# Side-chain changes in a nanobody against a bacterial DUF5318 protein

## The starting design

The starting design was a 114-residue nanobody (VHH) modelled against a bacterial DUF5318 domain-containing protein, possibly represented by a single domain. All structures and effects on binding described here were computed, and none was measured.

Target sequence: MQRKPSDQPRAPRPTFGRSKRSQLNVIDYTLAKRALLRDAQAGLQSVNELCDAHPELMRAAKYVGEPTRSDCPVCKKDKLVLLAYVYGDRLKQENGRVWSIDTGMRMAAADPDTCCYVVEVCRSCQWNHLREAFTGRQTATG

Starting nanobody: QVQLVESGGGLVQAEGSLRLSCLVSGDVFKHSALGWYRQAPGKQREFVARINPWGDTEYADSVRGRFTISKDNSKKTLYLQMGSLQPEDTAVYYCRLLRGGDYWGQGTQVTVSS

Computed backbone of the complex, before any changes:
């Protein structure tokens, strides 16, 4: 199986989707992540449900995950890696698949109907959560 | 094989409510993005709402604030709660699984009378 080019670690991602305003197409999930972890610590959210990465995501994390310096917030035994989860109205076999960050961003840039979600994954405990999302267009219509 | 079966459509008065359900067979439900689309007679199929594996939701502007997409992973069921229905919401509503191909239900009719 051939790997896509440029799967190596990169500088922080630039803002994507600057069609009307620089930040209309970027969503940050830091607050949602904090809330979820607070619930898990209080026993209101099952850890098994949070550390449930699909095997496809775990395989992608191993081979094409972009490294970070951030520790896993659940197990604290491994550094998080980043992947692109991509879907769109016009995608076929690629729909709902996982890619390297570079490949996922190219797919989203090529088609305004395609959304790219940056997902963090722990290779040790299977924690996974959104980090940010972006698209090349407004999501007002499908 | 994945199958999607919609239910809950029907005839309703304007300003009324309906709850659509979509039962999805297979192990892919939890880890797939899922959506609702609709097609009125003589129009193209249009996006209504999507929910991703992490629970993040997206709505068409025409339904934002009136419709709510949700799911129950244990029942493998996708929902669309439709409130404040108007005659222009009349359409066949389809659920869709966005994963490795084209997976659509056969649709359920929603008719909103004046």
């Amino acid at each position: 199986m051939q790997r896509k080019p440029s799967d190596q670690p990169r500088a922080p991602r630039p803002t994507f989707g600057r069609s009307k305003r620089s930040q209309l197409n970027v969503i940050d999930y830091t607050l949602a992540k904090r809330a979820l972890l607070r619930d898990a610590q209080a026993g209101l959210q099952s850890v098994n449900e949070l550390c449930d990465a699909h095997p496809e995501l775990m395989r992608a994390a191993k081979y094409v995950g972009e490294p970070t310096r951030s520790d896993c917030p659940v197990c604290k035994k491994d550094k998080l890696v980043l992947l692109a989860y991509v879907y769109g109205d016009r995608l076929k076999q690629e729909n709902g698949r996982v890619w390297s960050i570079d490949t996922g961003m190219r797919m989203a840039a090529a088609d305004p109907d395609t959304c790219c979600y940056v997902v963090e994954v722990c290779r040790s405990c299977q924690w996974n959560h959104l980090r940010e999302a972006f698209t090349g267009r407004q999501t007002a219509t499908g | 094989q994945v199958q999607l079966v919609e239910s809950g459509g029907g005839l309703v008065q304007a300003e009324g409510s309906l709850r659509l359900s979509c039962l999805v067979s297979g192990d892919v439900f939890k880890h797939s993005a899922l959506g609702w689309y609709r097609q009125a007679p003589g129009k193209q199929r249009e996006f209504v709402a999507r929910i991703n594996p992490w629970g993040d939701t997206e709505y068409a502007d025409s339904v934002r604030g009136r419709f709510t997409i949700s799911k129950d992973n244990s029942k493998k069921t996708l929902y669309l709660q439709m409130g404040s229905l108007q005659p222009e919401d009349t359409a066949v509503y389809y659920c869709r699984l966005l994963r490795g191909g084209d997976y659509w239900g056969q649709g359920t009719q929603v008719t909103v009378s004046s």

Numbering runs sequentially along each chain, without an antibody scheme. The nanobody lay across several target strands and their neighbouring loops. In CDR1, K30 formed a salt bridge with target D52, and H31 rested on target H54. Binder A33 and the CDR2 residues R50, N52, P53 and W54 covered target Y85 and Y87, while binder Y37, R50 and R96 converged on target D89. CDR3 followed the target loop containing K92 and N95, with binder R99 reaching target E56.

Each mutant was made from, and compared with, the best design so far, called the incumbent.

## L98I + D102N

The CDR3 mutant L98I + D102N ranked higher than the start and became the incumbent. Binder L98 had packed against target N95, and the branched isoleucine touched Y87 as well. Binder D102 had formed a salt bridge with target K92, whereas the neutral asparagine hydrogen-bonded to N95 and the backbone of L91 and K92. An amide both donates and accepts hydrogen bonds, which may suit this loop, but the pose shifted and neither change was tested alone.

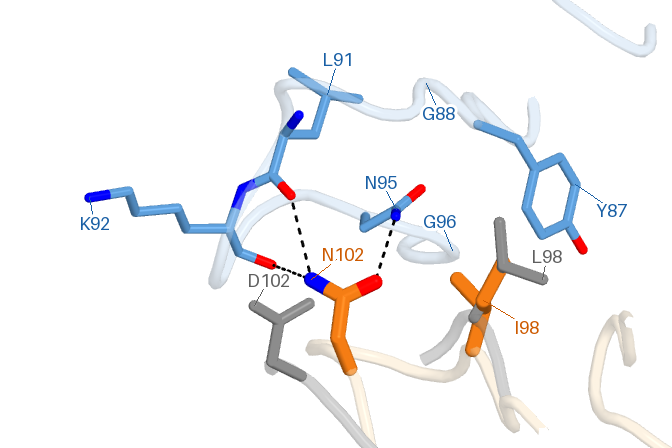
L98I + D102N near target Y87, L91, K92 and N95, with old side chains in gray, new ones in orange and target residues in blue. The close-ups each come from a single predicted structure, whose polar contacts are dashed; the text goes by what most predictions agree on, which may be fewer bonds.

## D56S

D56S, in CDR2, was superior by the score and was carried forward. Serine kept the aspartate's hydrogen bond and packing with target Y29, so the local contacts did not explain the gain. As the pose shifted, binder R50 and N52 settled against target Y87 and binder E58 hydrogen-bonded to target Y117, although R50 lost its salt bridge with target D89. A smaller, uncharged residue may have let CDR2 fit the tyrosines better.

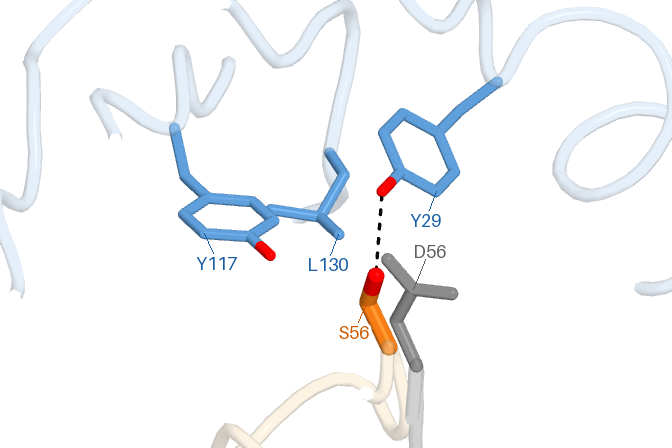
D56S beside target Y29, Y117 and L130.

## H31R

H31R, in CDR1, was predicted to be very harmful and was discarded. Histidine had packed on target H54; arginine did so too, adding a salt bridge and a hydrogen bond to the backbone of target D52. However, the binder moved, and the contacts with target Y87 and Y117 gained under D56S disappeared. The new charge pair apparently did not compensate for the disturbance to CDR2.

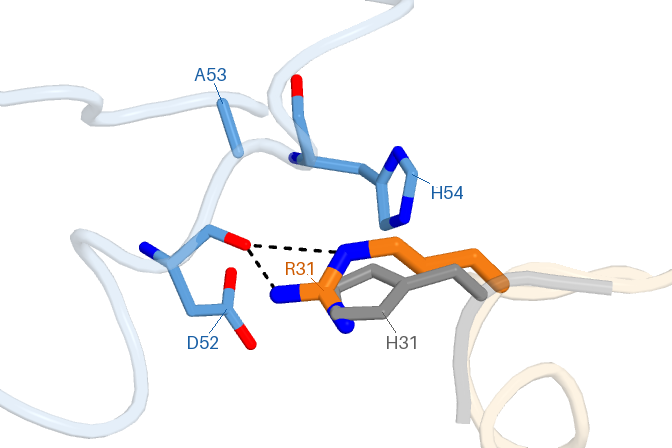
H31R beside target D52, A53 and H54.

## H31Y + G100R

Combining H31Y with G100R gave a mutant that ranked lower, so the incumbent stayed. Tyrosine kept the packing on target H54 and hydrogen-bonded to the backbone of target D52. In CDR3, arginine preserved the glycine's backbone bond with target N95 and formed a salt bridge with target E56, though close to the like charge of target R97. The same CDR2 contacts were lost as with H31R, which cast suspicion on the larger residue at 31 without isolating it.

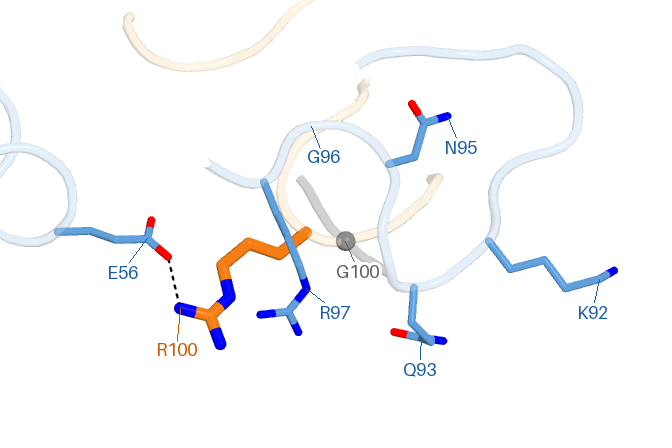
G100R among target E56, N95 and R97.

## S56N + G100Q

The pair S56N + G100Q was computed to be unfavorable and was not kept. Asparagine still packed on target Y29 but lacked the serine's hydrogen bond. Glutamine retained the backbone bond with target N95, hydrogen-bonded to target E56 and packed on target R97. The pose shifted, again removing CDR2 contacts with target Y87, and either change could have been responsible.

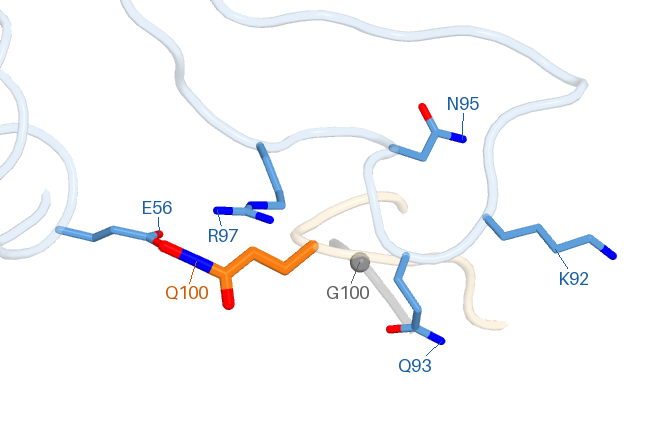
G100Q among target E56, N95 and R97.

## I98L + G100R

With I98L + G100R, the design ranked higher and became the new incumbent. The restored leucine packed on target Y87, where isoleucine had most recently touched N95. Arginine again added a salt bridge with target E56 and lay against R97, keeping the backbone bond with N95. Elsewhere, binder A33 regained its backbone hydrogen bond to target Y85, R50 regained target D89, and framework F47 met target R137. Arginine at 100 was thus compatible with a better design, although its share of the gain remained unknown.

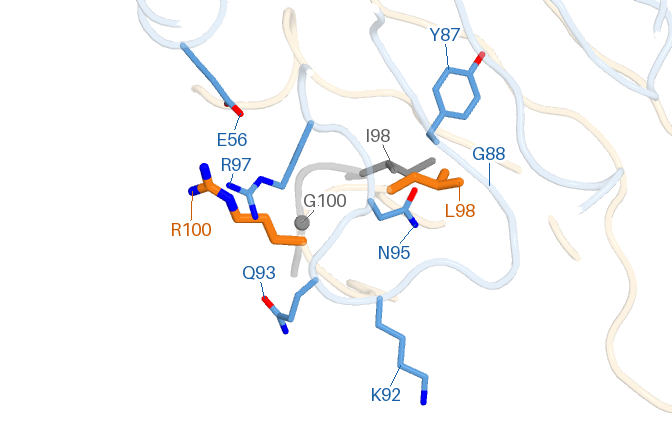
I98L + G100R near target E56, Y87, N95 and R97.

## H31Y + R99F

H31Y + R99F proved far inferior by the score and was dropped. Tyrosine reached beyond target H54 to Y85 and Y87. Phenylalanine packed on target G96 but could not replace the arginine's salt bridge with target E56. The pose shifted, and binder A33 lost its bond to target Y85. Both crowding at 31 and the missing charge at 99 were plausible causes.

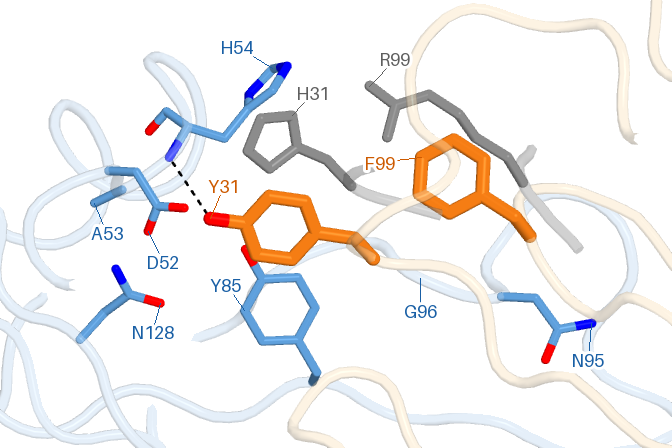
H31Y + R99F near target H54, Y85, N95 and G96.

## Y59W + L98N

The mutant Y59W + L98N ranked far lower, leaving the incumbent in place. In CDR2, Y59 had only grazed target Q138; tryptophan formed a backbone hydrogen bond with it and packed on target A140. Asparagine at 98 touched target Y87 and N95, but put a polar amide where leucine had covered an aromatic ring. Binder A33, R50 and N52 also lost contacts with target Y85 or Y87. Poorer packing there may have outweighed the additions, though the changes were not separated.

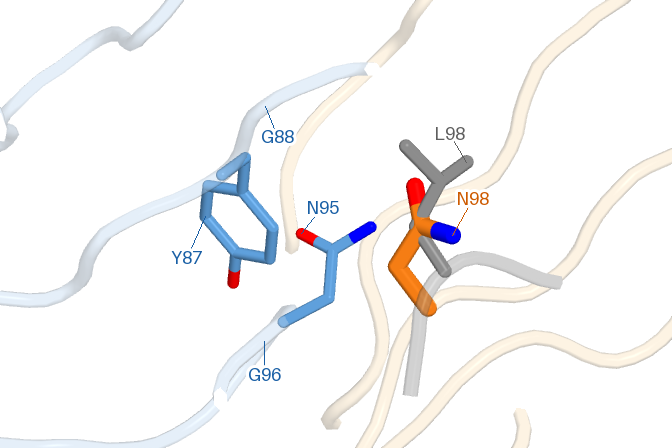
L98N beside target Y87, G88 and N95.

## S56P

S56P was expected to hurt considerably and was rejected. Serine had hydrogen-bonded to target Y29 and packed on Y29 and Y117. Proline packed on target Y29 and L130 but offered no hydrogen bond, and its ring restricts the backbone. Binder N52 also came away from target Y87, suggesting that CDR2 had lost its fit as well as a polar contact.

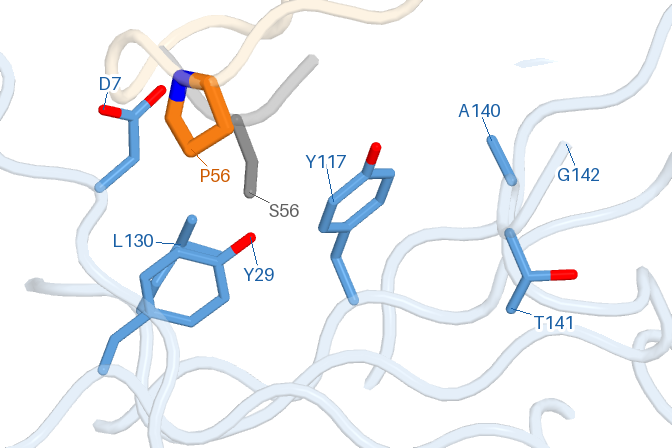
S56P among target Y29, Y117 and L130.

## A33G

A33G, in CDR1, was inferior by the score and was not retained. Alanine had packed on target Y87 while its backbone hydrogen-bonded to target Y85. Glycine lost that bond and scarcely reached Y87, and binder N52 and P53 lost contacts with the same tyrosines. The methyl group probably filled a small space and steadied the backbone.

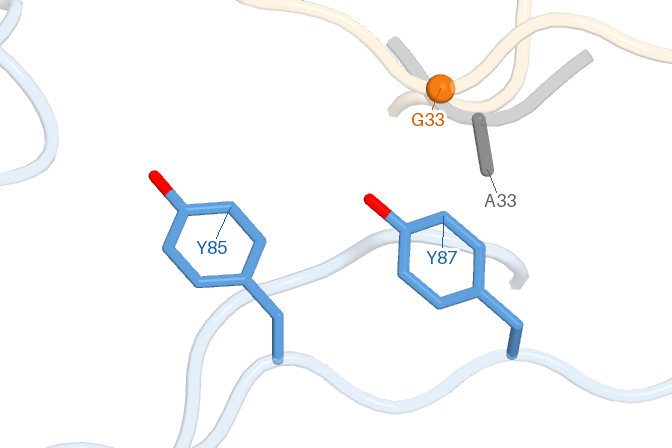
A33G beside target Y85 and Y87.

## R100E + G101L

Together, R100E + G101L were computed to be strongly unfavorable and were set aside. No reliable pose emerged, so new contacts could not be assigned. In the incumbent, R100 paired with target E56 and G101 formed a backbone hydrogen bond with target K92. Glutamate might have repelled E56, and leucine might have obstructed the close approach of the backbones.

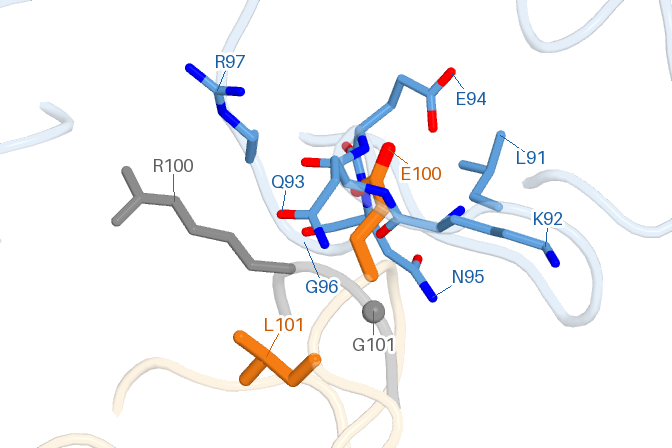
R100E + G101L laid onto the incumbent's pose, near target K92, N95 and R97.

## K30L + N52F

K30L + N52F ranked far below the incumbent, which was retained. This mutant also had no dependable pose. Leucine could not form the lysine's salt bridge with target D52, and phenylalanine could not reproduce the asparagine's hydrogen bond to target Y87. The bulky ring may also have crowded the target tyrosines, but the individual costs were unresolved.

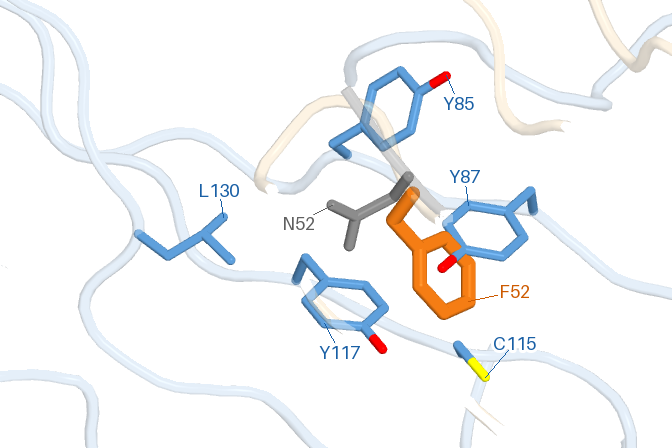
N52F laid onto the incumbent's pose, near target Y85, Y87 and Y117.

## P53L

The CDR2 change P53L was predicted to be highly harmful and was abandoned. Proline had packed on target Y85, whereas the larger leucine only brushed Y85 and Y87. Binder A33 also lost its bond to Y85. Hydrophobicity alone seemed insufficient, and the rigid proline ring probably held the loop in a suitable shape.

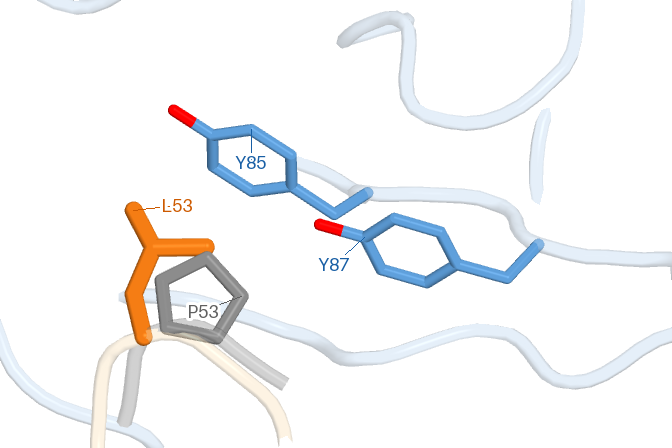
P53L beside target Y85 and Y87.

## R50N

R50N was far inferior by the score, and arginine was kept. Binder R50 had formed a salt bridge with target D89, hydrogen-bonded to the backbone of D113, and packed on Y87 and the like-charged R137. With asparagine, the binder could not be placed with confidence. A short, neutral side chain presumably could not connect these parts of the target.

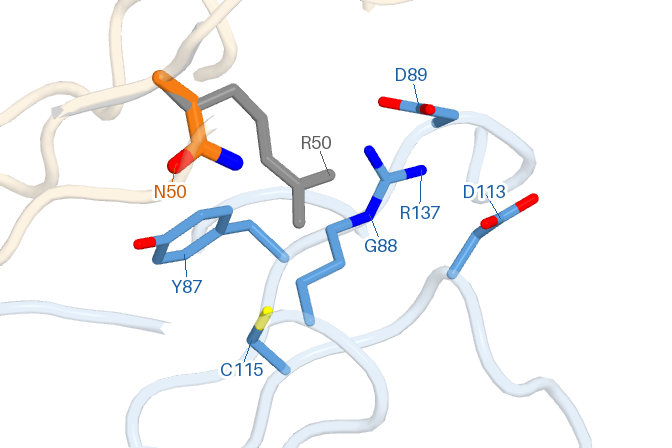
R50N laid onto the incumbent's pose, near target Y87, D89, D113 and R137.

## R50S + N102Y

R50S + N102Y ranked much lower and was not carried forward. The binder adopted a different pose, in which serine, instead of engaging target Y87 and D89, hydrogen-bonded to target S46 and N48 and packed on E49. Binder N102 had by now only light contact with target L91 and N95, and tyrosine merely grazed target R10. Given the R50N result, losing the arginine was the likelier cause.

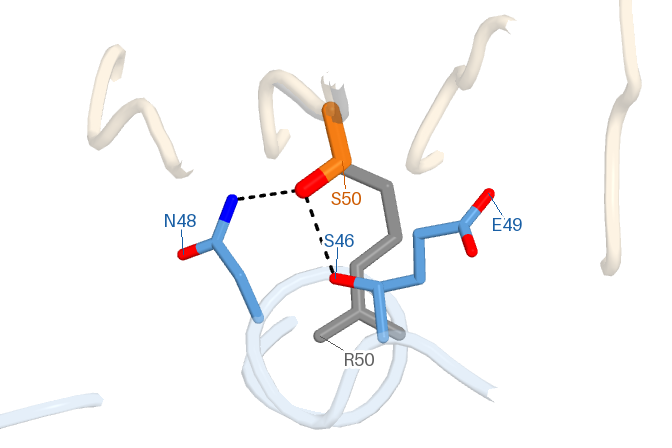
R50S near target S46, N48 and E49, with the old binder laid onto the new pose.

## G55A

G55A, in CDR2, was expected to hurt and was left out. Glycine had made no consistent target contact, and alanine hardly touched target R3. Binder T57 lost its backbone bond with target A140, and framework R64 lost packing on target Q138, so the effect may have been indirect.

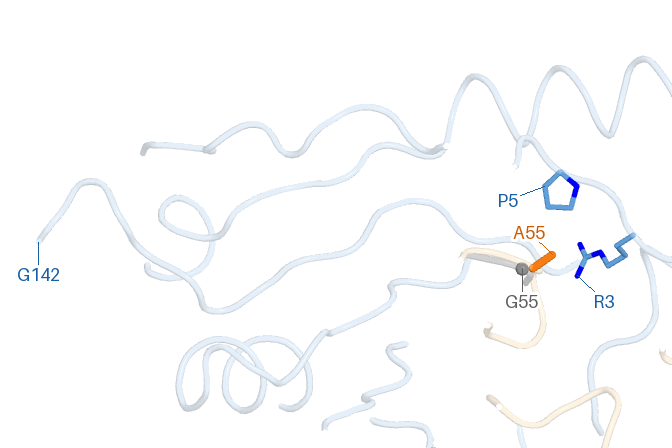
G55A near target R3, P5 and G142.

## G55T

G55T was predicted to be harmless but no better, and the incumbent stood. Like glycine, threonine made no lasting contact with the target, although binder R64 lost its hydrogen bond to the backbone of target Q138. Since threonine is larger than alanine, simple crowding could not account for G55A, and the contacts left the difference unexplained.

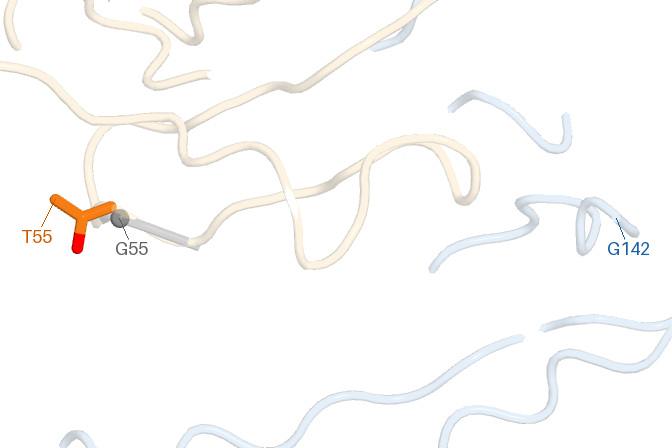
G55T near target G142.

## The final design

The best design was the one obtained with I98L + G100R. It differed from the start by D56S + G100R + D102N, position 98 having returned to leucine. It ranked far higher than the start, and its interface was predicted with confidence.

Final nanobody: QVQLVESGGGLVQAEGSLRLSCLVSGDVFKHSALGWYRQAPGKQREFVARINPWGSTEYADSVRGRFTISKDNSKKTLYLQMGSLQPEDTAVYYCRLLRRGNYWGQGTQVTVSS

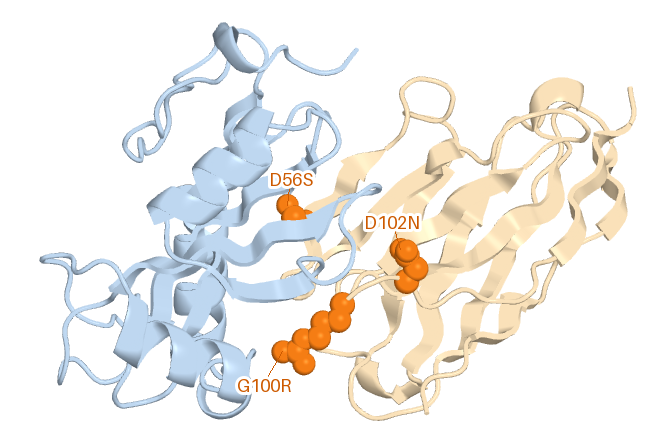
The final complex, with the target in pale blue, the binder in pale orange and side chains that differ from the start as orange spheres.

## What the predictions favored

The predictions favored a close fit over target Y85, Y87 and Y117, with a long, positive side chain at binder position 50 reaching target D89. Single changes supported keeping R50, the small A33, the rigid P53 and H31, and choosing the small, polar S56 beside target Y29. Binder Y37, W54, E58 and R96 also carried the modelled interface but were never varied.

Paired changes gave less certain support to binder K30 facing target D52, N52 and an aliphatic residue at 98 against target Y87, and R99 and R100 facing target E56. The same caution applied to G101 and a neutral amide at 102 beside the target's K92 loop.

The predictions argued against shortening binder residue 50, enlarging 31, removing the methyl at 33, or placing leucine at 53, alanine at 55 or proline at 56. New contacts at the edge of the site were generally not enough when the fit over the target's tyrosines was disturbed.